Mutations in a minibinder against ClpS

A histidine near the end of a helix, able both to accept packing and to form hydrogen bonds, marked the binding site on the target, the ATP-dependent Clp protease adapter protein ClpS from Nostocales. Beside it lay a patch of methionines and valines with a polar rim.

Target sequence: MSVETIEKRSTSRQLAPRYRVLLHNDDYNSMEYVVKVLMTTVTSITQPQAVSIMMEAHHNGLALVISCAQEHAEFYCETLTNHGLISTIEPDE

Starting minibinder, 66 residues: GRKSPAEMLRELYEKIKERLENGEFDETAIEIWLAMYDQVPEKLLEGYREEIEEMREELLEIAAAQ

Folding the sequences together gives this model.
């Protein structure tokens, strides 16, 4: 095992597994509500990004919100769900 | 099943106009509408282009009047 490759943290350095936070389409919440909840829950995303996520979920049924550490992904998913959105997480592998 | 991009833009526009009719100005909804407009490929607005452009011009004028 080569230690010279440890600088490639996204490849051989999966020491802290990452999770994808997903948003599923729903036909009950308004477009602007979805955008607002995304932005207040995941404060690192911008309004154009939140709009893109909302449109992708509507168009494709599913959209990636963010990829992050498991603890954060669980928090985001729980918070999105508590606000009435449909969210799941899965390993980023 | 899914609403087309033109249908999404029309739906949000109608809500913005309804709120304005009720005396409610929602700048955030206008900003979201404009962000949606900027992300829709032009060919997916086929057949609705003039209507959507009129909505855009109106919303920009409303936002500027604040």
């Amino acid at each position: 095992m080569s230690v010279e490759t440890i600088e490639k943290r996204s490849t051989s350095r999966q020491l802290a597994p990452r999770y994808r936070v997903l948003l599923h389409n729903d036909d009950y919440n308004s477009m602007e509500y979805v955008v607002k909840v995304l932005m207040t829950t995941v404060t690192s995303i911008t309004q154009p990004q939140a709009v893109s996520i909302m449109m992708e979920a509507h168009h494709n049924g599913l959209a990636l919100v963010i990829s992050c550490a498991q603890e954060h992904a669980e928090f985001y998913c729980e918070t999105l769900t508590n606000h009435g959105l449909i969210s799941t997480i899965e390993p980023d592998e | 099943g899914r609403k087309s991009p033109a249908e999404m833009l029309r739906e949000l526009y109608e809500k913005i106009k309804e709120r304005l009719e009720n005396g409610e100005f929602d700048e955030t909804a206008i900003e979201i509408w404009l962000a949606m407009y900027d992300q829709v490929p032009e060919k997916l607005l086929e057949g609705y282009r003039e209507e959507i452009e009129e909505m855009r011009e109106e919303l920009l004028e409303i936002a500027a009047a604040q």

In the starting design, the binder's N-terminal loop lay against that histidine, target His58. Its first helix ran past target Met31 and Glu32, and its second covered target Val35, Val51, Met54 and Met55. Each trial mutated the incumbent, meaning the best design up to that point. All structures and outcomes described here were computed from models of the interface, and none was measured.

1. Binder Met8 to Phe, with Glu31 to Asp, seemed to diminish predicted affinity greatly. Met8, in the first helix, had rested against target Met31, Met54 and His58, while Glu31, in the second, had only grazed target Gln47. The variant could not be placed reliably on the target, so its contacts were unknown. A rigid ring may have fitted poorly where a flexible methionine had sat, but the two mutations were not separated.

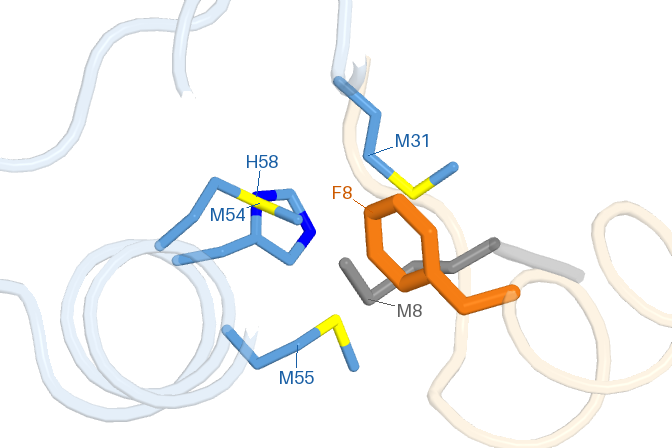
Binder Met8 to Phe, with the old side chain in gray, the new one in orange, and target Met31, Met54, Met55 and His58 in blue. Each close-up shows one of several predicted models, with close polar atoms joined by dashes; the text follows the consensus of the predictions, so the two can differ.

2. Introducing Arg2 to Leu and Met8 to Gln into the binder sharply decreased its predicted affinity. Leu2, in the N-terminal loop, settled against target His58, which arginine had only brushed. Gln8 kept target Met31 but lost Met54 and His58, and binder Met36 came away from target Met54 and Met55. A polar amide probably suited this greasy patch poorly, although Leu2 may have shared the blame.

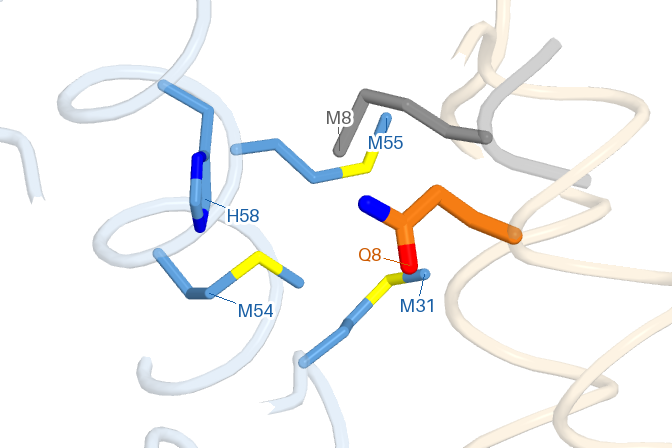
Binder Met8 to Gln, with target Met31, Met54, Met55 and His58.

3. As for Lys15 to Met with Thr28 to Arg, the binder ended up binding far worse in the model. Position 15, in the first helix, made little contact either way. Thr28, in the second, had leaned on target Lys36, whereas Arg28 only skimmed target Glu32, Met39 and Gln47. The backbone of binder Lys3 also lost its hydrogen bond to target His58. Placing a positive charge near a target lysine may have contributed.

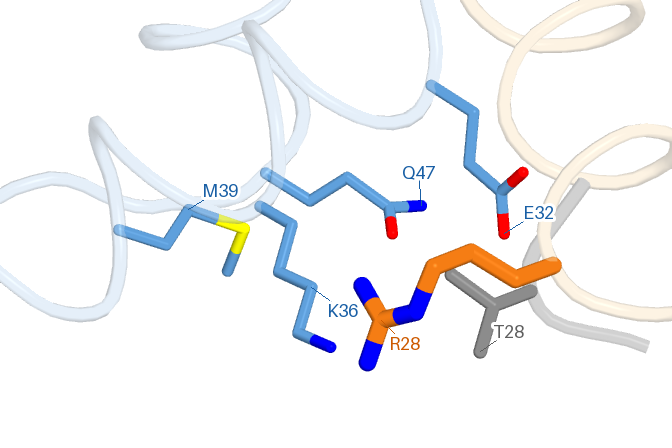
Binder Thr28 to Arg, with target Glu32, Lys36, Met39 and Gln47.

4. The binder variant carrying Arg2 to Gln and Gln39 to Thr was predicted to bind much less tightly than the incumbent. Gln2 gained packing against target His58. Gln39, late in the second helix, had hydrogen-bonded to the backbone of target Pro48. Thr39 lost that bond, kept target Ser52 and added Met55. Threonine is short and branched near the backbone, which helices tend to disfavor, but this pair alone could not establish the cause.

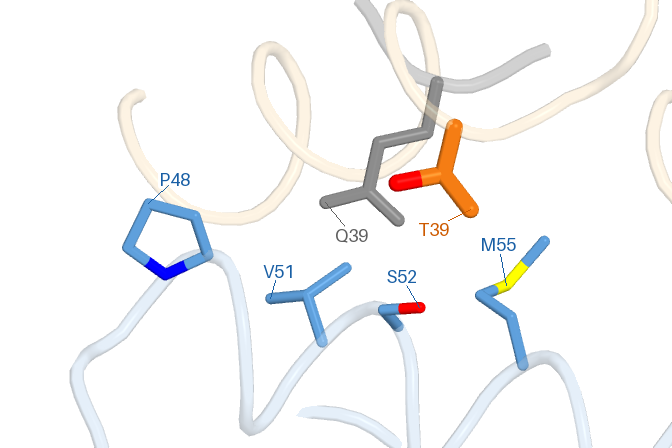
Binder Gln39 to Thr, with target Pro48, Val51, Ser52 and Met55.

5. Binder Lys3 to Phe seemed to leave predicted affinity intact. Both residues lay against target His58 and hydrogen-bonded to it through their backbone, and Phe3 added a backbone bond to target His59. Such bonds need no particular side chain, which may explain the tolerance at this loop position. The starting design remained the incumbent.

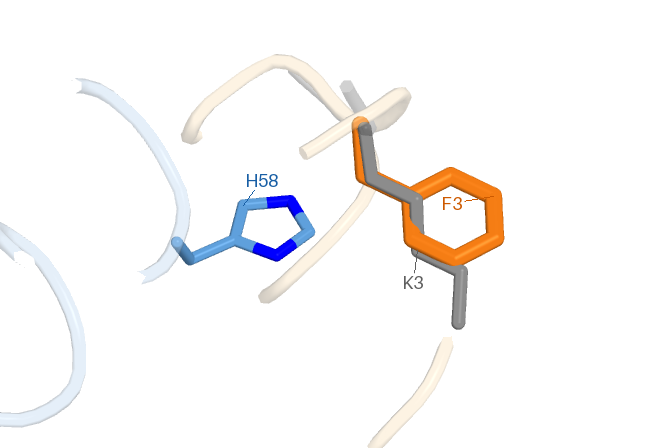
Binder Lys3 to Phe, with target His58.

6. Introducing Ala35 to Ile into the binder increased its predicted affinity. Alanine, in the second helix, had reached only target Val51, while isoleucine also covered target Gln47 and Pro48. The larger hydrophobic side chain probably filled space that a methyl group had left open. Elsewhere, binder Lys15 gained a salt bridge to target Glu32, and binder Met36 lost contact with target Met54. Ile35 was carried forward.

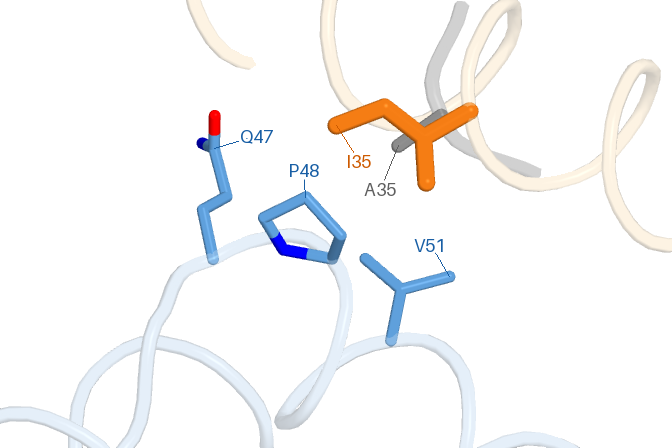
Binder Ala35 to Ile, with target Gln47, Pro48 and Val51.

7. With Leu12 to Tyr and Thr28 to Tyr, the binder ended up with weaker computed binding. Leu12, in the first helix, had rested on target Glu32. Tyr12 added a hydrogen bond to it and reached target Met31, while Tyr28 also met target Glu32. However, binder Lys15 lost its salt bridge, binder Glu11 left target Met31, and binder Ile35 left target Pro48. The bulky rings may have made their contacts at the expense of better ones.

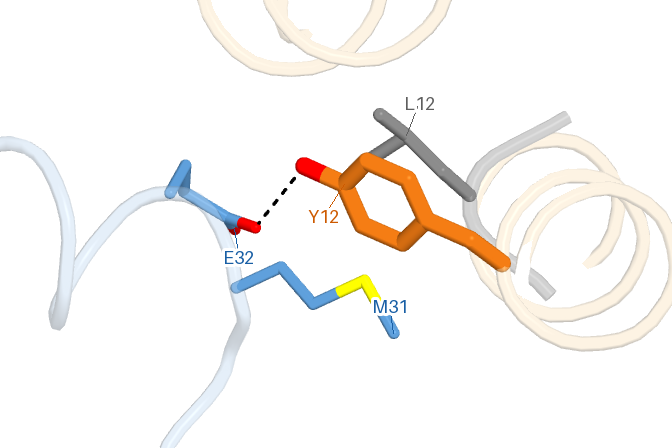
Binder Leu12 to Tyr, with target Met31 and Glu32.

8. The Gln39 to Ala variant of the binder was predicted to bind about as tightly as the incumbent. Glutamine had lain against target Ser52 and hydrogen-bonded to the target backbone at Pro48 and Ser52, whereas alanine merely grazed target Met55. Those bonds apparently added little, perhaps because water could replace them. Their loss was therefore an unlikely explanation for trial 4. Gln39 stayed.

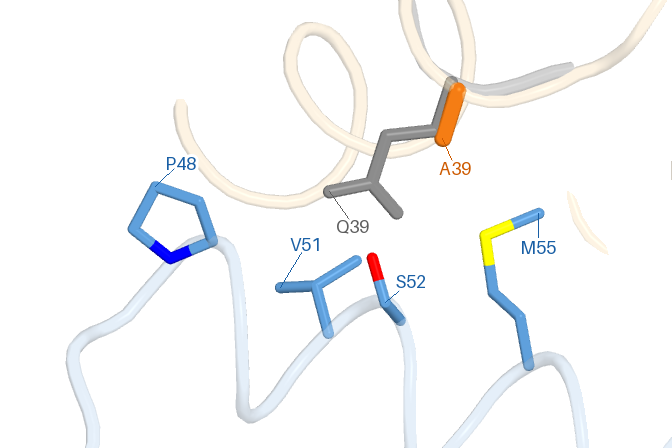
Binder Gln39 to Ala, with target Pro48, Val51, Ser52 and Met55.

9. Binder Gly1 to Ser, with Val40 to Thr, seemed to enhance modelled affinity. Gly1 had brushed target Asn25, Asp27 and His58, and Ser1 held no lasting contact. Position 40, in the loop after the second helix, stayed at the fringe of target Met55. Binder Arg2 gained packing against target His58, but the mutated residues' own contacts did not explain the improvement. Both mutations were kept.

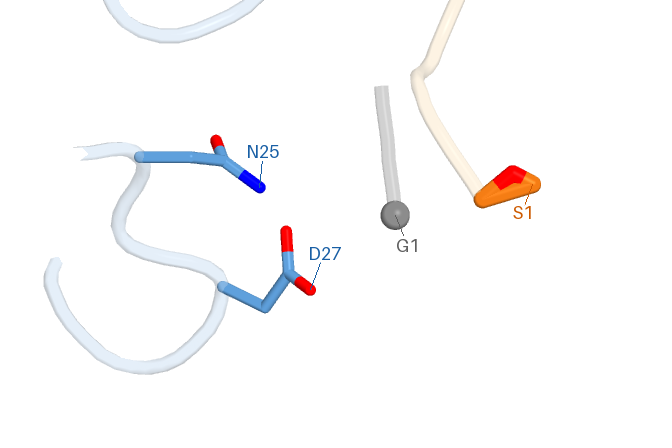
Binder Gly1 to Ser, with target Asn25 and Asp27.

10. Introducing Arg2 to Gln into the binder left its predicted affinity about unchanged. Arginine had lain across target His58 and His59 and hydrogen-bonded to the backbone of the latter, while glutamine only skimmed the target from His58 to Gly61. The arginine contacts thus looked dispensable. This pointed toward Thr39 as the problem in trial 4, although the surrounding sequence had since changed. Arg2 was retained.

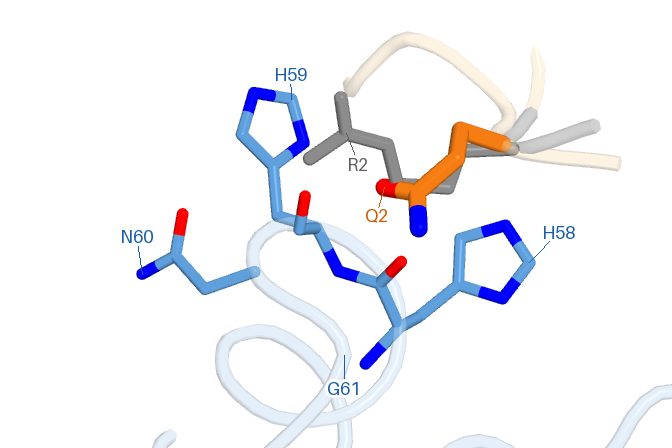
Binder Arg2 to Gln, with target His58, His59, Asn60 and Gly61.

11. As for Lys3 to Thr with Leu12 to Lys, the binder ended up binding far worse in the prediction. Thr3 made a hydrogen bond to target His58 but gave up the packing and backbone bonds of Lys3. Lys12 lay on target Met31 instead of Glu32, and binder Met8 and Glu11 both lost their hold on that methionine. A charge beside the hydrophobic patch may have disturbed it, though neither mutation was tested alone.

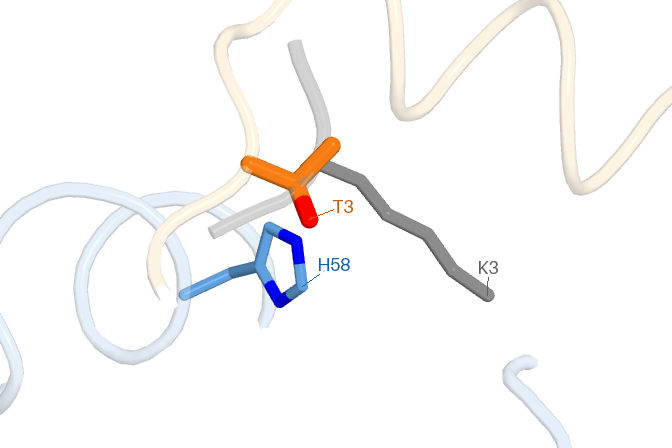
Binder Lys3 to Thr, with target His58.

12. The binder variant carrying Glu18 to Ala and Thr28 to Asn was predicted to bind more tightly than the incumbent. Position 18, in the first helix, had no lasting target contact before or after. Asn28 hydrogen-bonded to target Gln47, which threonine had hardly reached. The backbone of binder Ser1 gained bonds to target Asn25 and Asp27, and binder Met36 regained target Met54, while binder Arg2 and Lys3 loosened from target His58. The pairing of two amides was a plausible source of the gain, but it was not isolated. Both mutations were carried forward.

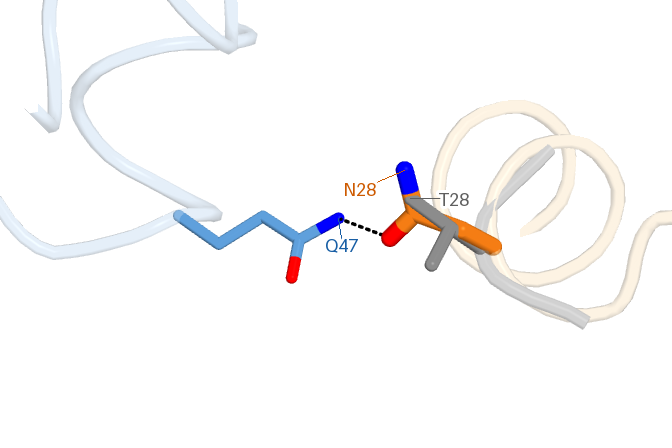
Binder Thr28 to Asn, with target Gln47.

13. Binder Ile32 to Val, with Gln39 to Glu, seemed to diminish computed affinity severely. Ile32, in the second helix, had nestled against target Glu32 and Val35, and the shorter valine made only glancing contacts. Glu39 lost the bonds to the target backbone, as expected of a carboxylate that cannot donate them. Since alanine had been tolerated there, lost packing at position 32 or the new charge at 39 was the likelier cause.

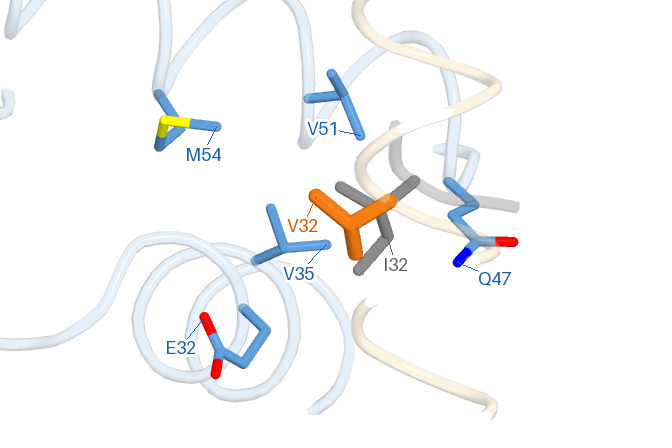
Binder Ile32 to Val, with target Glu32, Val35, Gln47, Val51 and Met54.

14. Introducing Asn28 to Leu and Ile35 to Val into the binder greatly decreased its predicted affinity. Leucine could not keep the hydrogen bond to target Gln47. Valine still covered target Pro48 and Val51 but also fell short of Gln47. Withdrawal from that glutamine probably mattered, although binder Ser1 lost its backbone bonds too, and the share of each mutation was unknown.

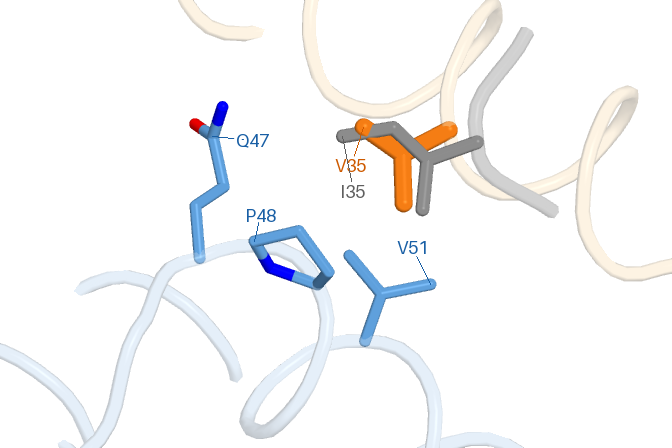
Binder Ile35 to Val, with target Gln47, Pro48 and Val51.

15. With Arg2 to Ala and Glu11 to Asp, the binder ended up with weaker modelled binding. Arg2 had by then lain against target His59 and Asn60, bonding to the backbone of the latter, and alanine only brushed target His58. In the first helix, Asp11 scarcely reached target Met31, on which Glu11 had rested. Either shortening could have been responsible, though the earlier tolerance of Gln2 cast some suspicion on Asp11.

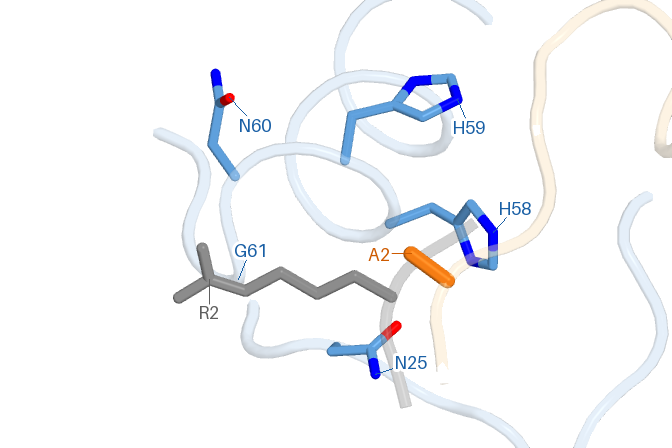
Binder Arg2 to Ala, with target Asn25, His58, His59, Asn60 and Gly61.

16. The Lys15 to Glu variant of the binder was predicted to bind less tightly than the incumbent. Lysine had sat just within reach of target Ser30 and Glu32, and glutamate kept no stable contact. With so little packing at stake, charge was the likely reason: the mutation replaced a positive group near target Glu32 with a negative one, and repulsion acts without direct contact.

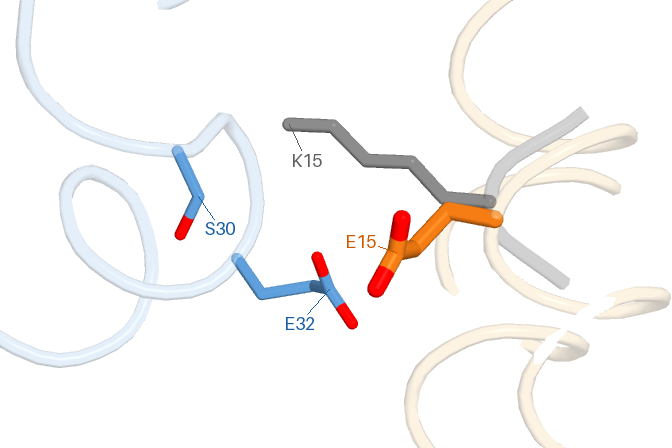
Binder Lys15 to Glu, with target Ser30 and Glu32.

17. Binder Glu31 to Ile seemed to leave computed affinity intact. Both side chains only grazed target Gln47, and no other contact changed. The position probably lay too far toward the edge for a hydrophobic group to become usefully buried. Glu31 stayed in the binder.

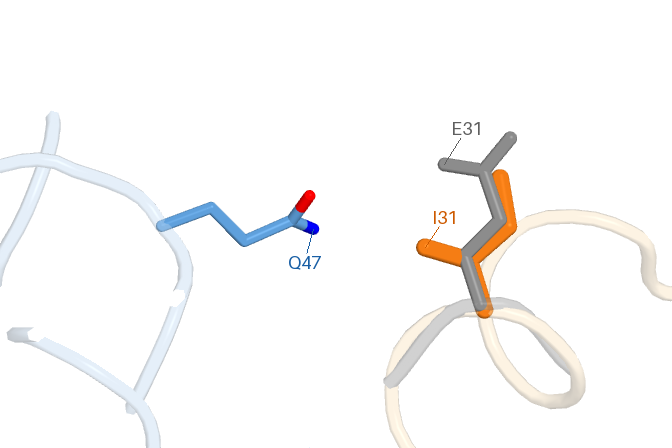
Binder Glu31 to Ile, with target Gln47.

18. Introducing Ser1 to Tyr and Gln39 to Arg into the binder steeply decreased its predicted affinity. The backbone of Ser1 had bonded to target Asn25 and Asp27, and Gln39 to the target backbone at Pro48 and Ser52. No trustworthy arrangement of the complex emerged for the variant. Either large side chain might have crowded the interface, but there were no contacts to confirm it.

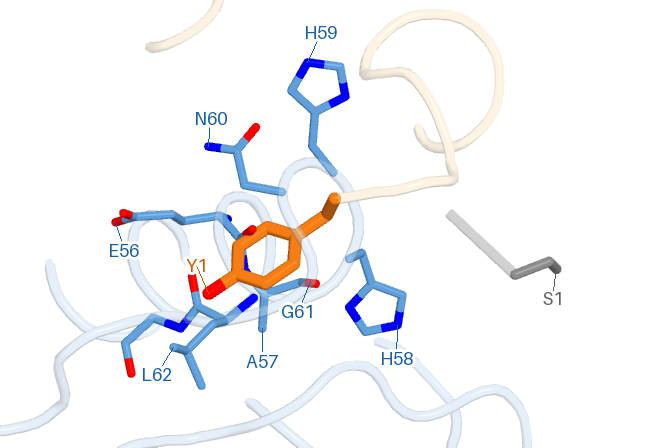
Binder Ser1 to Tyr, laid onto the earlier design's pose, with the target stretch from Glu56 to Ala63.

The best design overall came from trial 12, and its predicted binding was far better than that of the start. It carried Gly1 to Ser, Glu18 to Ala, Thr28 to Asn, Ala35 to Ile and Val40 to Thr, and its interface was modelled with confidence.

Final sequence: SRKSPAEMLRELYEKIKARLENGEFDENAIEIWLIMYDQTPEKLLEGYREEIEEMREELLEIAAAQ

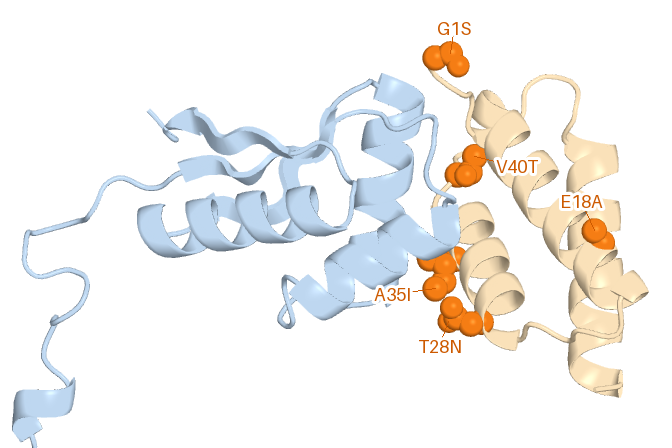
The whole final complex, with the target in pale blue, the binder in pale orange and the side chains that differ from the start as orange spheres.

The predictions favored a hydrophobic center, with binder Met8 and Met36 on the target's methionines, binder Ile32 on target Val35, and binder Ile35 across target Gln47, Pro48 and Val51. Ile35 was the only gain traced to a single mutation. Around that center they favored a small hydrogen-bonding amide at binder position 28, facing target Gln47, and positive charge near target Glu32, supplied by binder Lys15 and the salt bridge of binder Arg19. Binder Glu11 and Leu12 added packing on target Met31 and Glu32. The N-terminal loop held on largely through its backbone, and binder positions 2, 3, 31 and 39 each tolerated a substitution.

The predictions disfavored negative charge at binder position 15. On the less certain evidence of paired mutations, they also argued against Phe or Gln at 8, Tyr or Lys at 12, Arg, Tyr or Leu at 28, Thr, Glu or Arg at 39, and shorter side chains at 11, 32 and 35.